# Side-chain replacements in a minibinder against a DUF2808 protein

## The starting interface

The target is a DUF2808 domain-containing protein from Synechococcus sp., possibly a single domain of it, and the binder is a 79-residue minibinder. All structures are computed, and every effect on binding is a prediction drawn from the modelled interface, with nothing measured.

Target sequence: MNVFRYMMIALLSLGLFPQPSFSKNLLPNIQEAYANPNSTGTVFSNYYILINIGHGNIEALSMTIPKKLGVINGISVIDEAGNKVEMSYTIDNYLVRLSFDKPVHQENLKIVLKSVKDSNINARSWFFYLSAKLRGESDFIPFGTARINTYD

Starting design: DDDDDDDDEALAAEVMRLYRQAKRLAAEAEARGLADAAAILERNIRIDMAENPGDFELLIHSLRWQIQWAEDYMAKHPQ

This is the structural model for those sequences.
Amino acid sequence: MNVFRYMMIALLSLGLFPQPSFSKNLLPNIQEAYANPNSTGTVFSNYYILINIGHGNIEALSMTIPKKLGVINGISVIDEAGNKVEMSYTIDNYLVRLSFDKPVHQENLKIVLKSVKDSNINARSWFFYLSAKLRGESDFIPFGTARINTYD
Amino acid sequence: DDDDDDDDEALAAEVMRLYRQAKRLAAEAEARGLADAAAILERNIRIDMAENPGDFELLIHSLRWQIQWAEDYMAKHPQ
């Protein structure tokens, strides 16, 4: 292992190249993602993805789910206090769409994938790709990738 | 066995390759006048790198997805 190679990776990780001069503060970011229970021996687990909405005026969220992930038996969104946030959802071809008819005023939302049936017997990392549609916009814009781990 | 060190080097190299590719796409989007797409891509790769130091598997998955999105977006807006 070459110390110089590690220094190059560390420099990139610390953002020592020119700082991006622009960011859209309206897009959410992912704060946390996990399964509970997180053991592969459990037939059903809830999967949680915590996002910070920032200043975003979100109309919808979309999430690409892994193809080998088993059945998802419902979706809810809750706020920091544990109260349900009104939304509707669809699941089609490994794509989850959440729609918010009313403005979302909360700064943090927790997406709950209910009673996920894990069909794998081995420990896995599950990757979820998230996009948001802001009110007044026509497109879903990617904002992050969540990893949820399960363990033997 | 020392396979963890070898795997890390290969994964880190792939992260660097994808990172450079994403930066080139952002520059290309900017050059085409797609400033919003360039800014989104730059934001997302900055956050990925800053918040997941050393998580090469996540970075590879996320950078590949961001690259695919940017390529699709630019194909949809060919100006």

The binder sits mainly on the target's strands. From binder helix 2, I40 rests on target I141, R43 hydrogen-bonds to the backbone of target K24, L27 and P28, and N44 to that of target P142. Binder D55, in a loop, and E57, in helix 3, form salt bridges with target R147. Further along helix 3, L58, H61, W65, Q66 and W69 cover a largely hydrophobic surface formed by target F127, Y129, L130 and P142, while S62 hydrogen-bonds to target T145. Binder helix 1 touches target R5 and L12.

Replacement positions always refer to the binder, and each mutant is built from and compared with the best design so far.

## The surface around target Y129 and R147

Mutant 1 replaces H with G at position 61 and is probably a better binder. The histidine lies against target F127 and Y129 and hydrogen-bonds to Y129, whereas glycine only grazes Y129. The pose shifts: binder R43 gains hydrogen bonds to target N29 and the F143 backbone, and binder E57 loses its salt bridge. Removing the side chain may let the binder settle more favorably overall. G61 is carried forward.

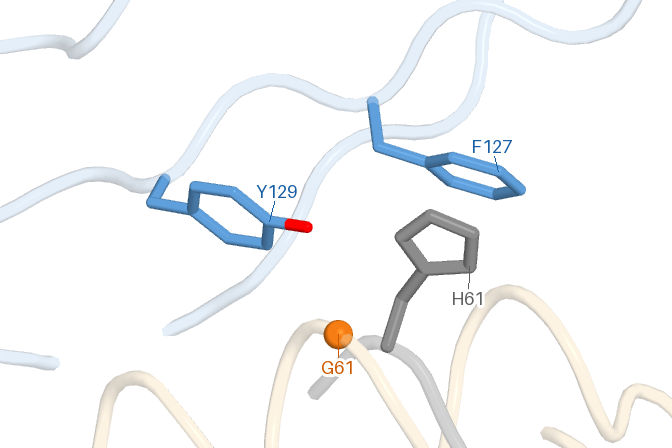
H to G at position 61 beside target F127 and Y129, with the old side chain in gray, the new residue in orange and target residues in blue. The close-ups each come from a single predicted structure, whose polar contacts are dashed; the discussion ignores those that don't recur across predictions.

Mutant 2 combines D to L at position 36, N to Y at 52 and E to D at 57, for a predicted gain in affinity. Binder N52 has no stable contact, but Y52 lies against target R147 and hydrogen-bonds to the backbone of T145 and R147. Binder L36 only skims target F22 and S23, where aspartate rested on F22, and position 57 stays on target F127. The tyrosine's longer reach is a plausible cause, although it is not tested alone. All three replacements are kept in the new best design so far.

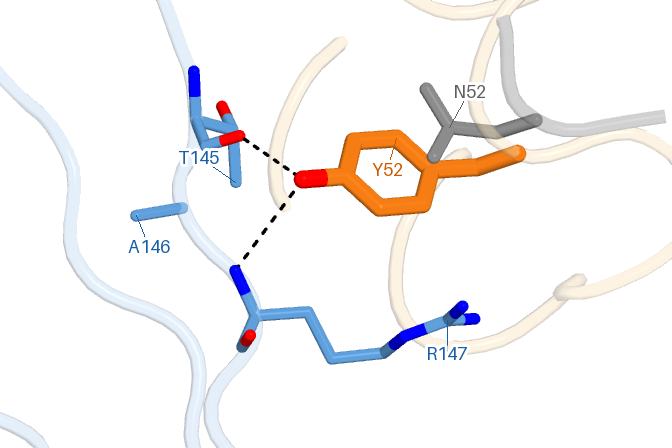
N to Y at position 52, with target T145, A146 and R147.

## The surface around target P142

Mutant 3 carries I to V at position 40, W to H at 65 and Q to N at 66, and binding is predicted to stay put. In a shifted pose, H65 keeps target Y129 but gives up the tryptophan's contacts with L130, P142 and G144, and N66 draws back from target P142. V40 retains target I141 and adds F22 and P142, while binder A39 also reaches F22. These gains may offset the losses. The mutant is not retained.

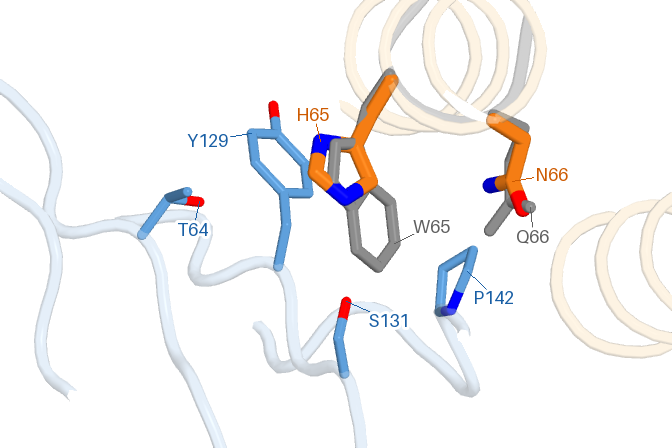
W to H at position 65 and Q to N at 66, with the old binder overlaid on the new pose near target T64, Y129, S131 and P142.

Mutant 4 has D to H at position 1, D to I at 55 and S to W at 62. Its predicted affinity is far lower than that of the best design so far. Position 1 stays free of the target. I55 trades the salt bridge with target R147 for contact with F127, and W62 trades the hydrogen bond to target T145 for contact with Y129, P142, F143 and G144. The pose moves, and binder N44, L58 and W65 each lose some packing. Lost polar pairing and crowding by the large ring are both possible causes, and the mutant is discarded.

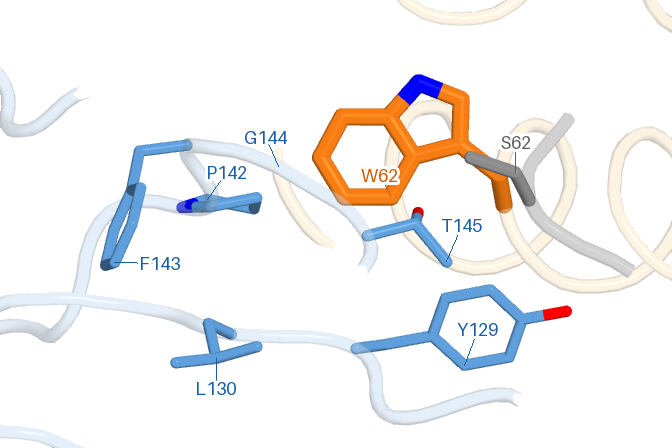
S to W at position 62, among target Y129, L130, P142, F143, G144 and T145.

Mutant 5, W to L at position 69, is probably a much worse binder. Both side chains touch target P142; elsewhere, binder W65 loses target G144 and binder S62 gains packing on T145. These modest changes do not account for the size of the effect, though a broad aromatic face may cover proline better than leucine can. W69 stays.

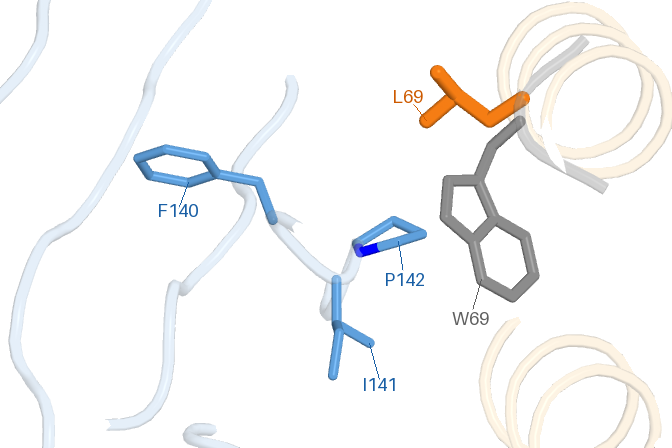
W to L at position 69, near target F140, I141 and P142.

## Binder helix 2 and the edge near target F22

Mutant 6 brings A to V at position 35, L to D at 36 and R to K at 46, and its predicted affinity is on a par with the best design so far. Position 35 remains out of contact, the restored D36 rests on target F22 again, and K46 loses the arginine's faint touch on target K24. The result suggests that L36 contributes little. None of these replacements is kept.

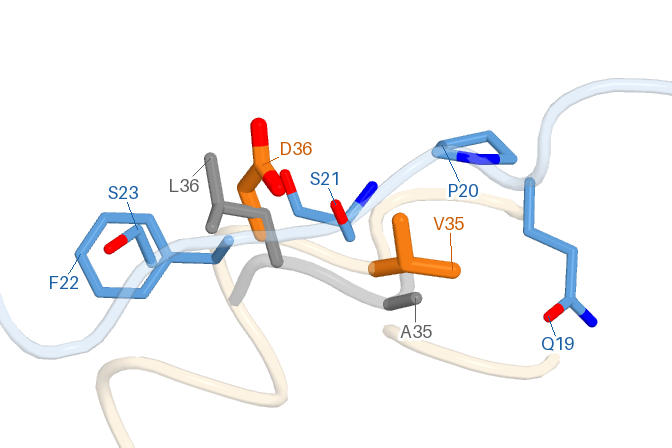
L to D at position 36 and A to V at 35, with target residues Q19 through S23.

With L to I at position 36, D to E at 57 and K to R at 76, mutant 7 is expected to leave binding unchanged. I36 loses the leucine's marginal contacts, E57 still meets target F127, and R76 preserves the lysine's salt bridge with target D139. Each replacement conserves charge and general character, which fits the outcome. The best design so far stands.

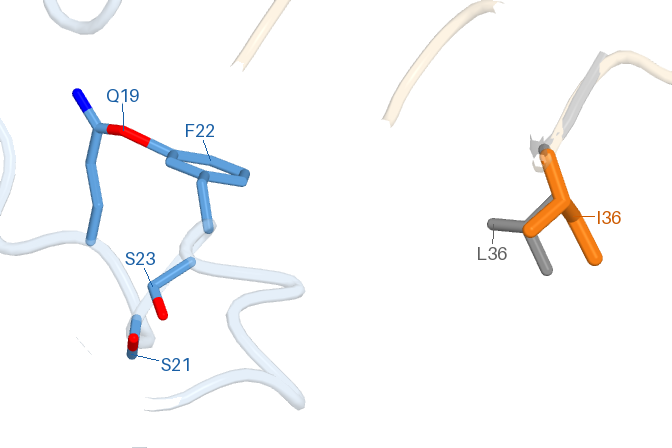
L to I at position 36, near target Q19, S21, F22 and S23.

## The binder loop and the start of helix 3

Mutant 8 makes the replacements Y to A at position 52, D to M at 55 and L to V at 58. Computed affinity for the target is much lower. A52 loses all of the tyrosine's contacts, and M55 lies on target F127 with no salt bridge to R147. The shorter V58 keeps target F127 but no longer reaches T145 or R147, and the pose shifts. Stripping partners from T145 and R147 probably explains the loss, but the individual shares cannot be separated. The mutant is dropped.

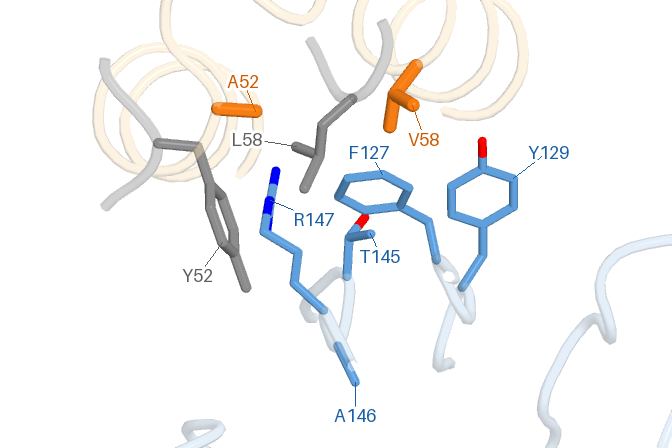
L to V at position 58 and Y to A at 52, with target F127, Y129, T145, A146 and R147.

In mutant 9, D to Y at position 57 is probably a neutral change. The pose shifts, but tyrosine touches target F127 just as aspartate does. Neither the negative charge nor an aromatic ring appears to offer an advantage here, so D57 remains.

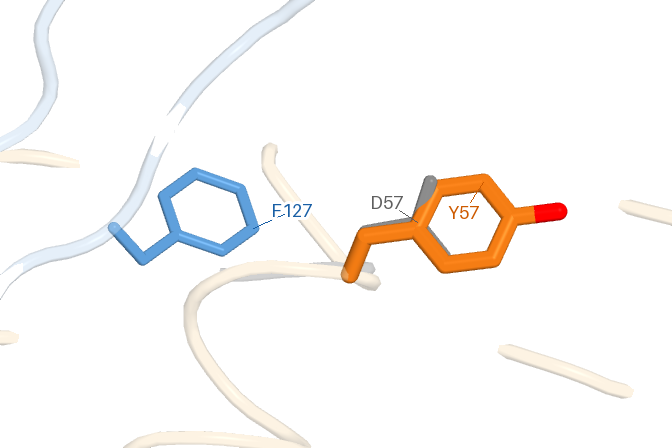
D to Y at position 57 beside target F127, with the old binder overlaid on the new pose.

## Contacts along target D139 to T145

Mutant 10 combines D to S at position 1, L to Y at 36 and I to T at 40, with no predicted gain or loss of affinity. S1 is out of contact. In a shifted pose, Y36 reaches target I141, and T40 stays on that residue. Threonine is branched like isoleucine and may preserve enough of its shape, perhaps with help from Y36. The mutant is not adopted.

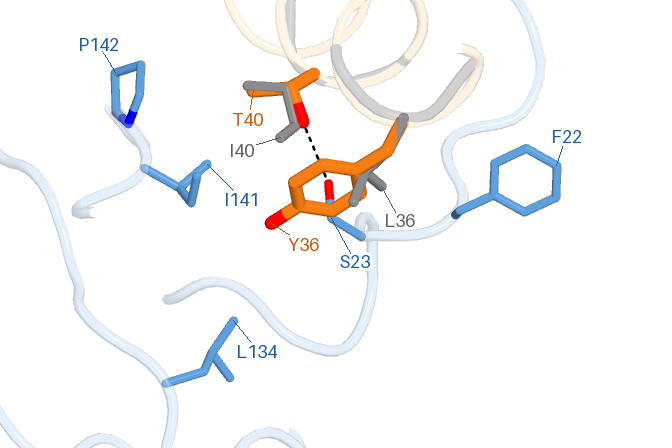
I to T at position 40 and L to Y at 36, with the old binder overlaid on the new pose near target F22, S23, L134, I141 and P142.

Mutant 11 has D to E at position 1, Q to Y at 66 and K to N at 76, and modelled binding holds steady. E1 makes no stable contact, and Y66 takes over the glutamine's place on target P142. N76 loses the salt bridge to target D139, while binder D48 gains a hydrogen bond to target T145. That salt bridge seems dispensable, at least in this combination. Nothing is carried forward.

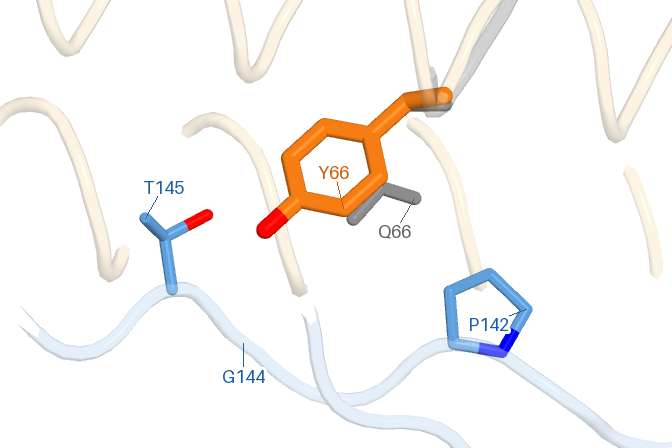
Q to Y at position 66, with target P142, G144 and T145.

## Binder helices 2 and 3 across the target strands

Mutant 12 carries I to F at position 47, D to N at 57 and L to M at 58. Against the best design so far, predicted affinity is far lower. Position 47 exchanges a faint contact with target N29 for one with T145, and N57 leaves target F127. M58 keeps target F127 and T145 and gains Y129, including a backbone hydrogen bond, but loses R147. As the pose shifts, binder S62 loses its hydrogen bond to T145. The new side chains may disturb the fit around T145 and R147, though none can be singled out. The mutant is set aside.

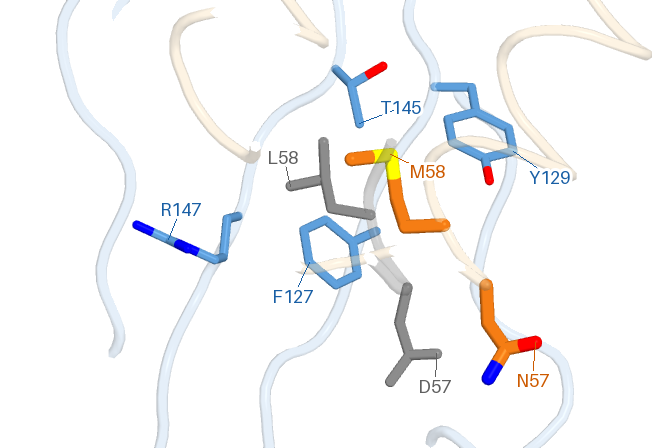
L to M at position 58 and D to N at 57, with target F127, Y129, T145 and R147.

Mutant 13, with A to L at position 39, N to Y at 44 and L to D at 58, is probably a far worse binder. No reliable binding arrangement emerges, so the new contacts are unknown. Beforehand, A39 is out of contact, N44 hydrogen-bonds to the target P142 backbone and touches F143, and L58 lies on target F127, T145 and R147. Bulk at 44 or charge at 58 could each disrupt this fit. The replacements are not kept.

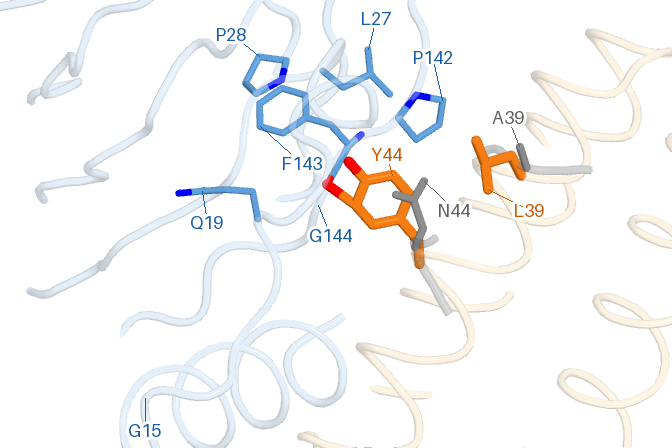
N to Y at position 44 and A to L at 39, with target G15, Q19, L27, P28, P142, F143 and G144.

## The interface edges and the binder N-terminus

Mutant 14 introduces A to G at position 35, L to T at 36 and D to W at 57, and predicted affinity is level. Position 35 still makes no stable contact, T36 rests on target F22 more fully than leucine does, and W57 stays on target F127. Even a large ring at 57 brings no evident benefit, and the best design so far is unchanged.

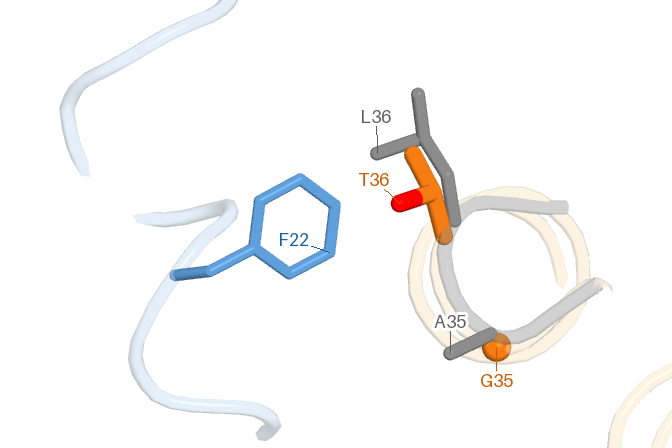
L to T at position 36 and A to G at 35 near target F22, with the old binder overlaid on the new pose.

For mutant 15, D to Y at position 1, binding is predicted to stay where it is. Neither residue holds a contact with the target, consistent with a terminus outside the interface. The pose shifts and binder M16 meets target M8, without apparent benefit. D1 is retained.

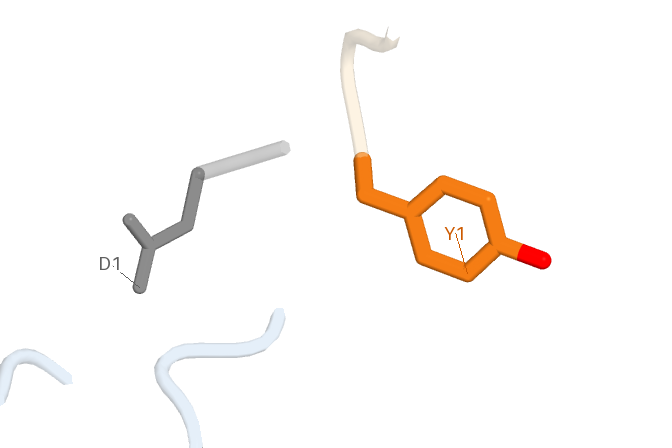
D to Y at position 1, with the old binder overlaid on the new pose and no target residue close enough to draw.

## Binder side chains facing target I141, P142 and R147

Mutant 16 has L to H at position 36, Y to D at 52 and W to Y at 65, and its computed affinity is much lower. H36 only brushes target E137 and I141. D52 loses the tyrosine's backbone hydrogen bonds and scarcely reaches target R147, despite its complementary charge. Y65 keeps target Y129 and P142 and hydrogen-bonds to S131, but loses L130 and G144. The pose shifts, adding contacts from binder helix 1. Because other mutants tolerate replacements at 36 and 65, losing Y52 is the likeliest cause, though it is not isolated. The mutant is discarded.

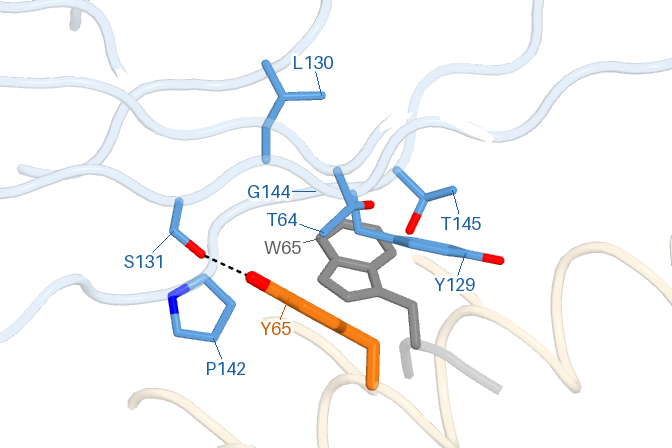
W to Y at position 65, with target T64, Y129, L130, S131, P142, G144 and T145.

Mutant 17 replaces Q with I at position 66, probably a neutral change. Isoleucine touches target P142 as glutamine does. In the shifted pose, binder M16, Y19 and R43 gain contacts with target M8, L12 and F143, respectively. Position 66 appears to accept polar and nonpolar side chains alike, and Q66 stays.

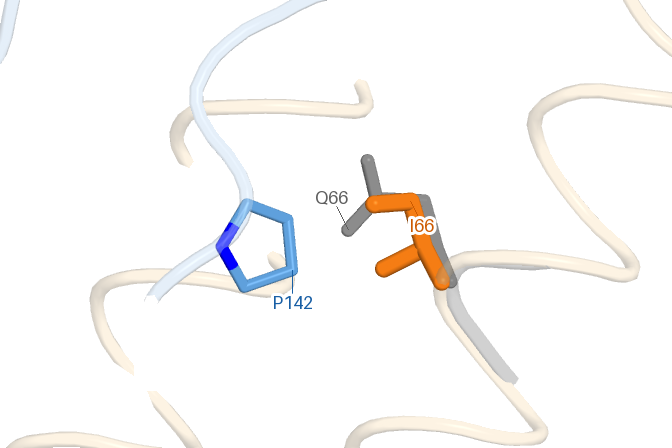
Q to I at position 66 beside target P142, with the old binder overlaid on the new pose.

Mutant 18, I to E at position 40, gives a large predicted loss of affinity. Glutamate still touches target I141 and also reaches L27, but the pose shifts, with binder R43 losing its packing on target L27 and binder W65 losing target G144. Given that valine and threonine are tolerated in other mutants, the likely problem is a charge placed against hydrophobic side chains. I40 is kept.

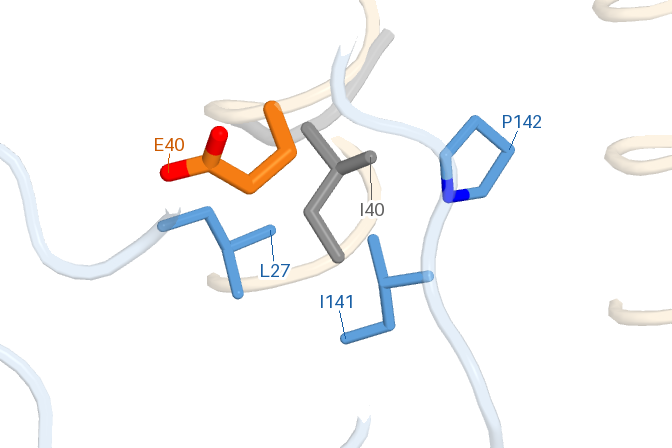
I to E at position 40, with the old binder overlaid on the new pose near target L27, I141 and P142.

In mutant 19, D to Y at position 55, binding is predicted to go down. Tyrosine lies against target R147 and hydrogen-bonds to it, but cannot reproduce the aspartate's salt bridge. New contacts from binder I40, D48 and L58 do not compensate. Charge pairing appears to matter here, in agreement with the poor predictions for the mutants containing I55 or M55. D55 stays.

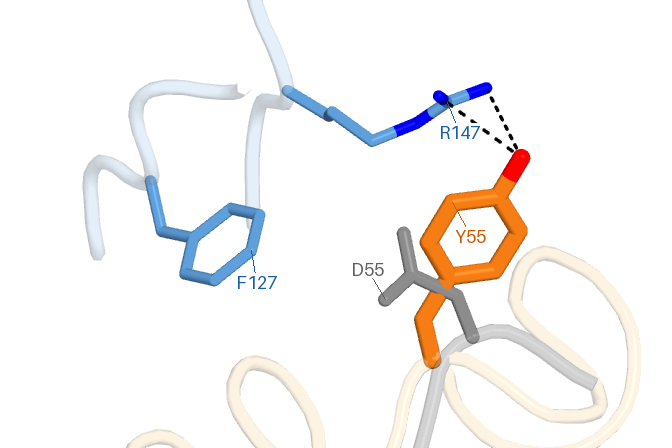
D to Y at position 55, with target F127 and R147.

## The resulting complex

The best design overall is mutant 2, which differs from the start by H to G at position 61, D to L at 36, N to Y at 52 and E to D at 57. It is predicted to bind far better than the starting design, and its interface is modelled with confidence.

Final design: DDDDDDDDEALAAEVMRLYRQAKRLAAEAEARGLALAAAILERNIRIDMAEYPGDFDLLIGSLRWQIQWAEDYMAKHPQ

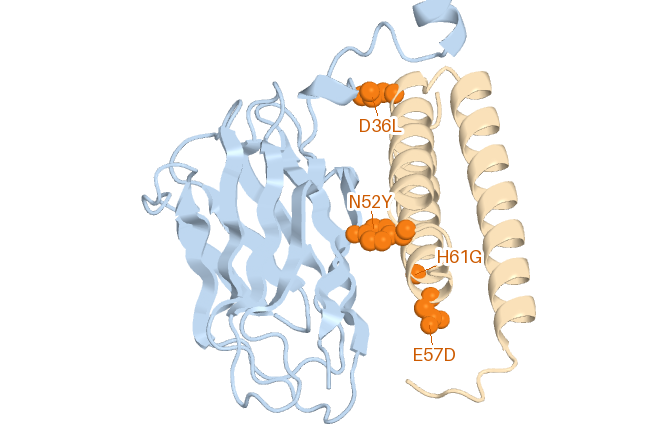
The whole final complex, with the target in pale blue, the binder in pale orange and side chains that differ from the start as orange spheres.

## What the target wants from a binder

Around target T145 and R147, the predictions favor a negative charge at binder position 55, supported by tyrosine at 52, leucine at 58 and a small hydrogen-bonding serine at 62. The evidence for D55 includes a single replacement, whereas that for the other three comes only from combined ones.

Around target I141 and P142, they favor an uncharged, branched side chain at binder position 40 and tryptophan at 69. Facing target Y129, glycine at 61 is preferred to histidine. Binder R43 and N44 supply hydrogen bonds to the target backbone and W65 gives broad packing, although none is tested alone and histidine at 65 is tolerated in one combination. Positions 1, 35, 36, 57, 66 and 76 appear permissive.

The predictions argue against glutamate at 40, leucine at 69, an uncharged residue at 55, and combinations that remove the partners of target T145 and R147. Added contacts alone are a poor guide, since several mutants gain them with no predicted benefit, while G61 gives up contacts of its own and improves predicted binding.